User: How can a small protein pair with the polar backbone of an exposed strand while also covering the hydrophobic side chains between that strand and a helix? That is the problem at this site on the transcription factor Pcc1, from leotiomyceta.

Target: MAAQSDPEFPCSLTIDVPLPTARLASAALQSLRVDQELSPLVRRSFSTIPSPNSPTASSSSSSSPENTVLRTEYKATTNRMLRVAVNGFMESLSTVLGVMEELDVDVLGRDQ

Starting minibinder: SNRMNLAEFIAAALREVMDNAETIDEPLYFGEDDPDLDYYAVAERDEDDPNIITIYVYDRADDSGIPVATMTRKYR

In silico complex, binder last:
């Protein structure tokens, strides 16, 4: 009954970062997934999900709610391994978001 | 730039919480007192599962109450 989590990987972290558009969330996911420094002691997954604050009207007027939130999940065998993996991820995230902020201002202009 | 951007702030907040997770009994505030930071964070232990800590990151200039990032950490 309590076998629910993966017992080999008891330490986990989920990071949800809302972004201005679904396009930016998808671009960030694509950039981050090329980082292949995986340890066998760490599991990583990326996804995009809808904002939890999306209005219901937006949901009902669209069959495909925009997935503007970048979700990153880590599972690790120990807290130390989790910390190492997350530190690397945060460095990559900082780089990706910095580049996107520069390009988004110049390229998209779509945030009215 | 001298200022932490969002991702750098998230990393700092996560490191603080990961270093102090066993001692968080009441909400832990990070960056709230520092006017040079554009963000602040609140870390709270989950009401239902004490192995879970949730960290909310807010934009200091945004009064909406909507976090600009949320992190959830589970230990065991």
């Amino acid at each position: 009954m309590a076998a629910q989590s993966d017992p080999e990987f008891p330490c986990s972290l989920t990071i949800d970062v809302p972004l201005p558009t679904a396009r930016l969330a998808s671009a960030a996911l694509q950039s981050l997934r090329v980082d292949q420094e995986l340890s066998p002691l760490v599991r990583r997954s990326f996804s995009t999900i809808p904002s939890p604050n999306s209005p219901t009207a937006s949901s009902s007027s669209s069959s495909s709610p925009e997935n503007t939130v970048l979700r990153t999940e880590y599972k690790a065998t120990t807290n130390r391994m989790l910390r190492v993996a997350v530190n690397g991820f945060m460095e990559s995230l900082s780089t990706v978001l910095g580049v996107m902020e520069e390009l988004d201002v110049d390229v998209l202009g779509r945030d009215q | 730039s001298n200022r932490m951007n969002l991702a750098e702030f998230i990393a700092a907040a996560l490191r603080e919480v990961m270093d102090n997770a066993e001692t968080i009994d009441e909400p832990l505030y990070f960056g709230e007192d520092d006017p040079d930071l554009d963000y602040y964070a609140v870390a709270e232990r989950d009401e239902d599962d004490p192995n879970i800590i949730t960290i909310y990151v807010y934009d200091r200039a945004d009064d909406s109450g909507i976090p600009v990032a949320t992190m959830t950490r589970k230990y065991r």

Reply: The binder pairs its fourth strand with target Ser12, Thr14 and Asp16, and lays its first helix against the target helix around Met90. Every structure and binding effect described here is computed rather than measured. Each variant is compared with the parent, the best design up to that point.

User: What does L14F/Y56H do? In the binder, Leu14 packs from the helix against target Leu13 and Met90, while Tyr56, on the third strand, has no lasting contact.

Reply: It outperforms the start in silico and becomes the parent. Phe14 meets target Leu13, Leu82 and Val86, while His56 makes no steady contact. The ring probably fills the space between strand and helix better, though neither edit is tested alone.

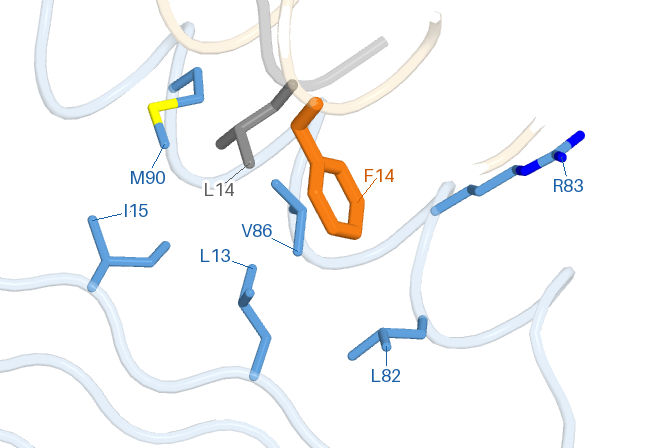
L14F beside target Leu13, Leu82, Val86 and Met90, with the old side chain gray, the new one orange and target residues blue. The close-ups each come from a single predicted structure, whose polar contacts are dashed; only those that persist from model to model count as bonds in the text.

User: And A7L/I66R? Ala7, on the binder helix, sits against target Leu93 and Ser94; Ile66, in a loop, grazes target Asn53.

Reply: The pair is predicted to be deleterious. Both positions keep their neighbors, but binder Asn5 loses a hydrogen bond to target Ser94. Leucine's bulk may displace this end of the helix, although Arg66 could contribute.

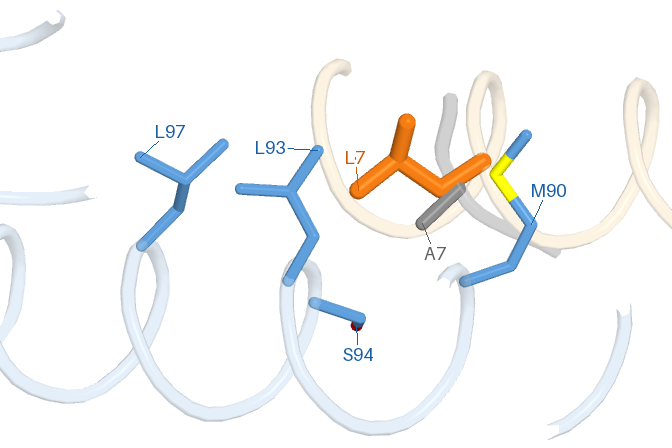
A7L near target Leu93 and Ser94.

User: E32G changes a binder loop residue with no lasting target contact. Does it matter?

Reply: It is predicted to be neutral, so the parent stays. Gly32 also lies away from the target, which probably explains the indifference.

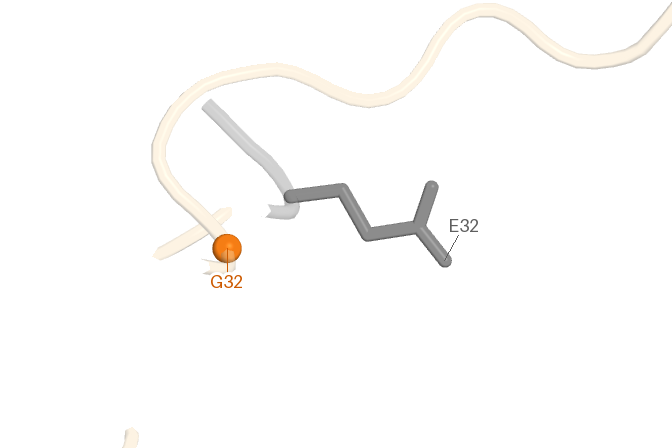
E32G, with no target residue near enough to draw.

User: What about D19H/R76E? Asp19 forms a salt bridge from the binder helix to target Arg83. The terminal Arg76 rests on target Pro10, and their backbones share a hydrogen bond.

Reply: Predicted binding is about unchanged, and the edits are dropped. The salt bridge disappears, and Glu76 only brushes target Pro10 and Cys11. Either the lost contacts matter little or the edits offset each other.

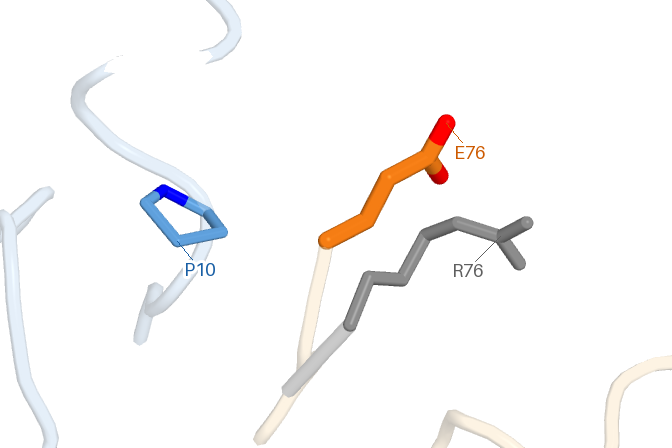
R76E beside target Pro10.

User: And R76Q alone, at that same contact with target Pro10?

Reply: This edit is predicted to stabilize the complex and is carried forward. Gln76 retains both the packing and the backbone hydrogen bond, so the contacts do not explain the gain.

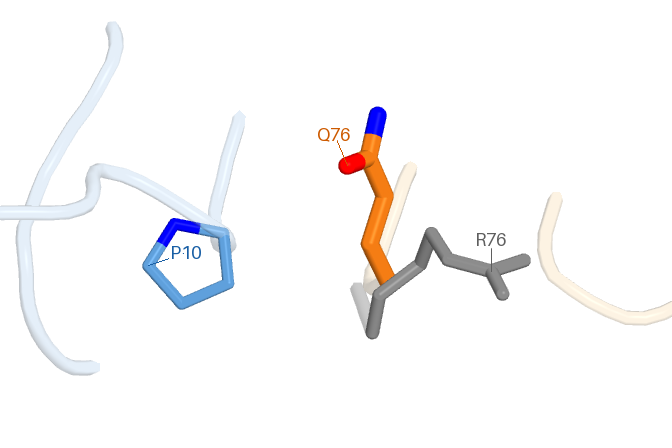
R76Q beside target Pro10.

User: Ala69, on the binder's pairing strand, lightly touches target Asp16 and Pro18. What happens with A69R?

Reply: It underperforms by a wide margin in silico, and the binder can no longer be placed reliably. Arginine may be too long or too charged for this spot, despite the nearby aspartate.

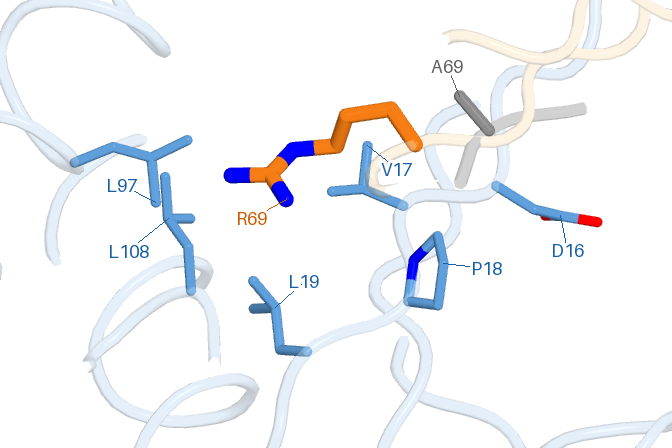
A69R near target Asp16, Val17 and Pro18.

User: On the same strand, Met71 lies against target Leu13 and Ile15. How does M71Y fare?

Reply: It is predicted to destabilize the complex severely, leaving no trustworthy bound arrangement. A rigid ring with a hydroxyl may not fit where flexible methionine does.

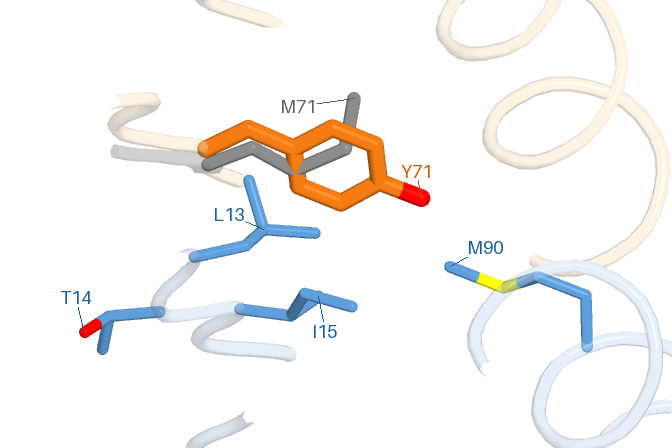
M71Y near target Leu13, Ile15 and Met90.

User: What of F14I/A69L? Binder Phe14 now covers target Leu13, Leu82, Arg83 and Val86, while Ala69 skims target Asp16 and Pro18.

Reply: This variant underperforms in silico. Leu69 reaches target Ile15, Val17 and Met90, but Ile14 keeps only Val86, and binder Ala7 and Ala11 lose their hold on target Leu93 and Met90, respectively. Strand packing may come at the helix's expense, though the two edits cannot be separated.

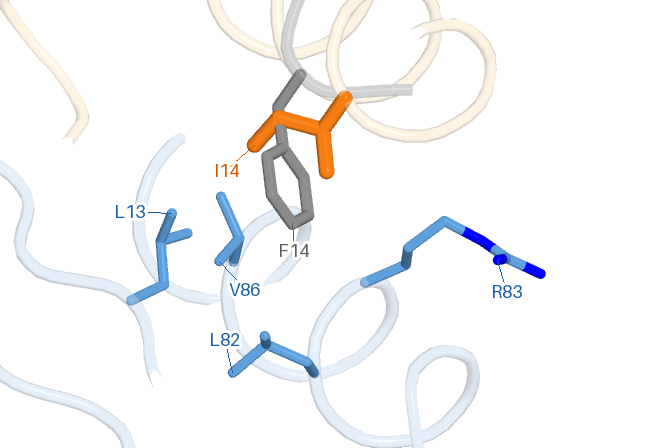
F14I among target Leu13, Leu82, Arg83 and Val86.

User: Ala11, on the binder helix, rests on target Met90. What does A11W do?

Reply: It is predicted to be strongly deleterious. Trp11 touches target Arg83, Val86, Asn87 and Met90 and hydrogen-bonds to Asn87, so lost contacts are not the explanation. Perhaps the large ring hinders close approach of the helices.

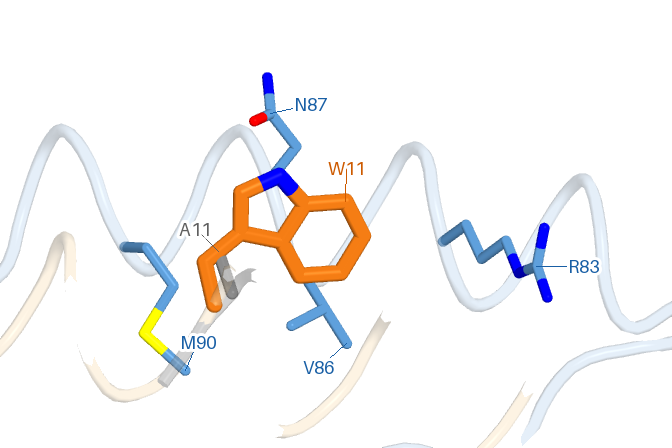
A11W near target Val86, Asn87 and Met90.

User: And A7W/M71I? Binder Ala7 contacts target Leu93 and Ser94, and Met71 contacts target Leu13 and Ile15.

Reply: The prediction is a much less stable complex. Trp7 adds target Val17, Leu19 and Leu97, but Ile71 keeps only Ile15, and binder Phe14 leaves target Leu82. Crowding by tryptophan, isoleucine's shorter reach, or both could be responsible.

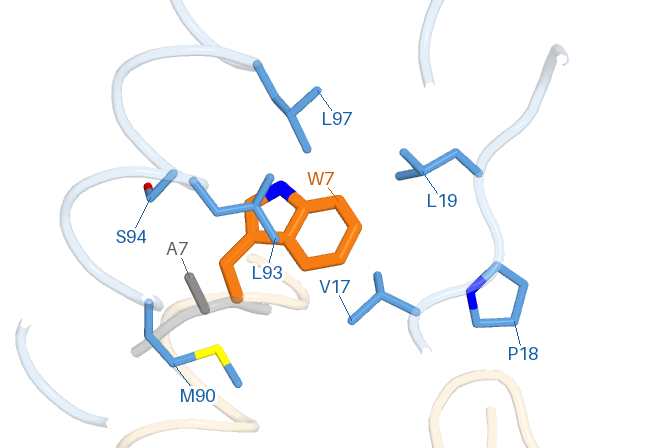
A7W near target Val17, Leu19, Leu93, Ser94 and Leu97.

User: At the end of the binder strand, Tyr75 leans on target Pro10 and Cys11. What about Y75L?

Reply: In silico it underperforms heavily. Leu75 scarcely reaches target Pro10 and Asn79, and binder Gln76 loses its backbone hydrogen bond to Pro10, suggesting that the strand's end loosens.

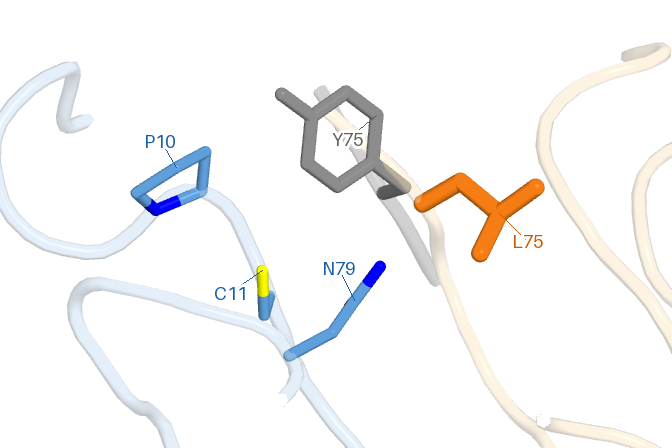
Y75L near target Pro10, Cys11 and Asn79.

User: Arg15, on the binder helix, makes glancing contact with target Asn87. How does R15N do?

Reply: It is predicted to be beneficial and joins the parent. Asn15 hydrogen-bonds to target Asn87; a short amide probably matches that distance better than a long, charged side chain.

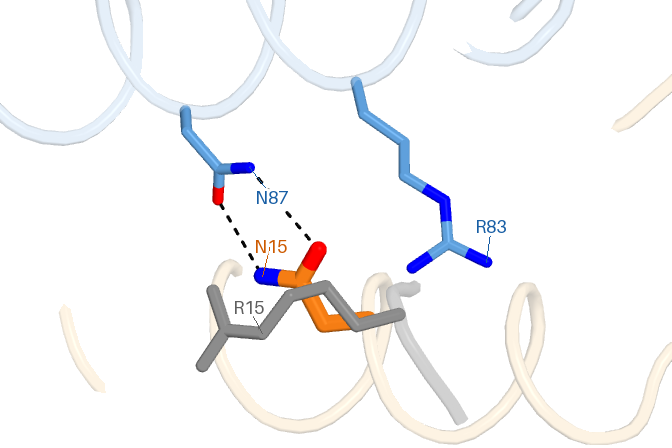
R15N beside target Arg83 and Asn87.

User: What does Y75V do to this parent, where Tyr75 still meets target Pro10 and Cys11?

Reply: The predicted effect is neutral, and tyrosine stays. Val75 merely grazes target Asn79, so the ring's packing appears dispensable. Valine's preference for strands may explain why it is tolerated where leucine is not, although the parents also differ.

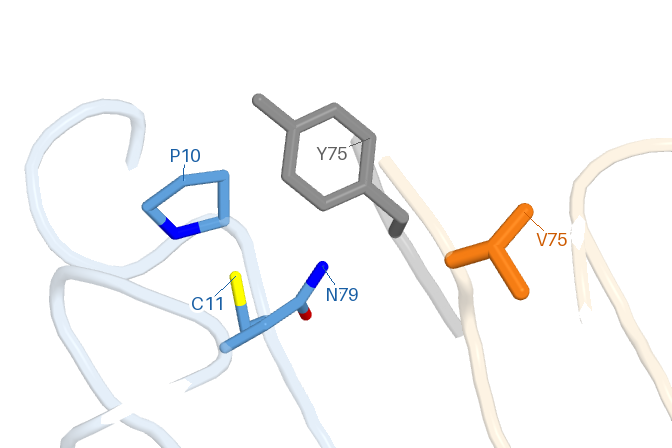
Y75V near target Pro10, Cys11 and Asn79.

User: And M71L/R73F? On the binder strand, Met71 touches target Leu13 and Ile15, and Arg73 also touches Leu13.

Reply: The variant roughly matches the parent in silico and is not kept. Leu71 preserves both contacts and Phe73 settles on target Leu82, while binder Tyr75 lets go of target Pro10 and Cys11. New hydrogen bonds, including one from binder Asn15 to target Arg83, may balance the losses.

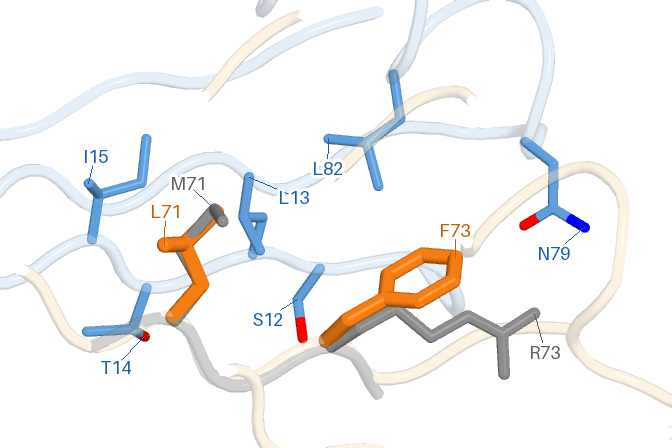
M71L/R73F near target Leu13, Ile15 and Leu82.

User: Met18, on the binder helix, packs against target Asn79 and Arg83, with a backbone hydrogen bond to the latter. What does M18Y do?

Reply: It is predicted to destabilize the complex. Tyr18 keeps both neighbors and hydrogen-bonds to the backbone of Asn79, but binder Phe14 loses target Leu82 and binder Tyr75 loses target Pro10. The stiffer side chain may disturb the surrounding packing.

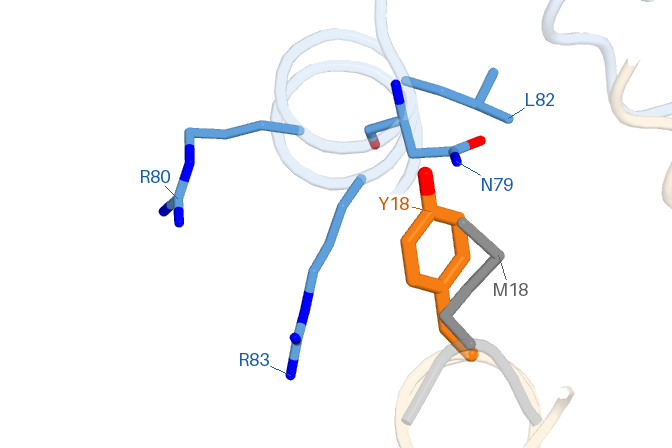
M18Y near target Asn79, Leu82 and Arg83.

User: And A7K, where the binder's alanine sits against target Leu93 and Ser94?

Reply: A strongly deleterious effect is predicted. Lys7 turns toward target Met90 and forms a salt bridge with target Glu91, while binder Asn5, Ala11 and Asn15 lose their contacts with target Ser94, Met90 and Asn87. Accommodating lysine seems to unseat the helix.

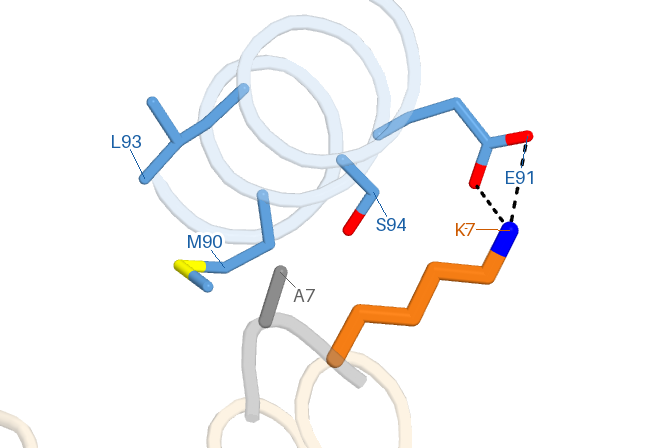
A7K near target Met90, Glu91, Leu93 and Ser94.

User: Which design ranks highest overall?

Reply: The one carrying L14F/R15N/Y56H/R76Q, which far outperforms the start in silico and has a confidently predicted interface.

Its sequence: SNRMNLAEFIAAAFNEVMDNAETIDEPLYFGEDDPDLDYYAVAERDEDDPNIITIHVYDRADDSGIPVATMTRKYQ

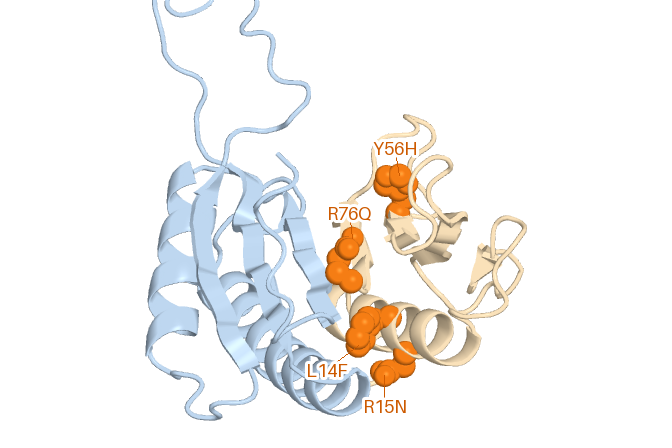
The final complex, with the target pale blue, the binder pale orange and side chains that differ from the start as orange spheres.

User: So what does this target want from a binder?

Reply: The predictions favor a closely seated binder helix: small Ala7 against target Leu93 and Ser94, Ile10 and small Ala11 on target Met90, and aromatic Phe14 spanning target Leu13, Leu82 and Val86. Further along, they favor the short amide of Asn15 facing target Asn87, and flexible Met18 beside target Asn79 and Arg83.

They also favor backbone pairing through binder Thr70, Thr72 and Lys74, a nonaromatic hydrophobic side chain such as methionine at 71, tyrosine or valine at 75, and glutamine at 76. They disfavor bulk at binder positions 7 and 11, arginine at 69, tyrosine at 18 or 71, and leucine at 75. Added contacts tend not to help predicted binding when they displace existing packing.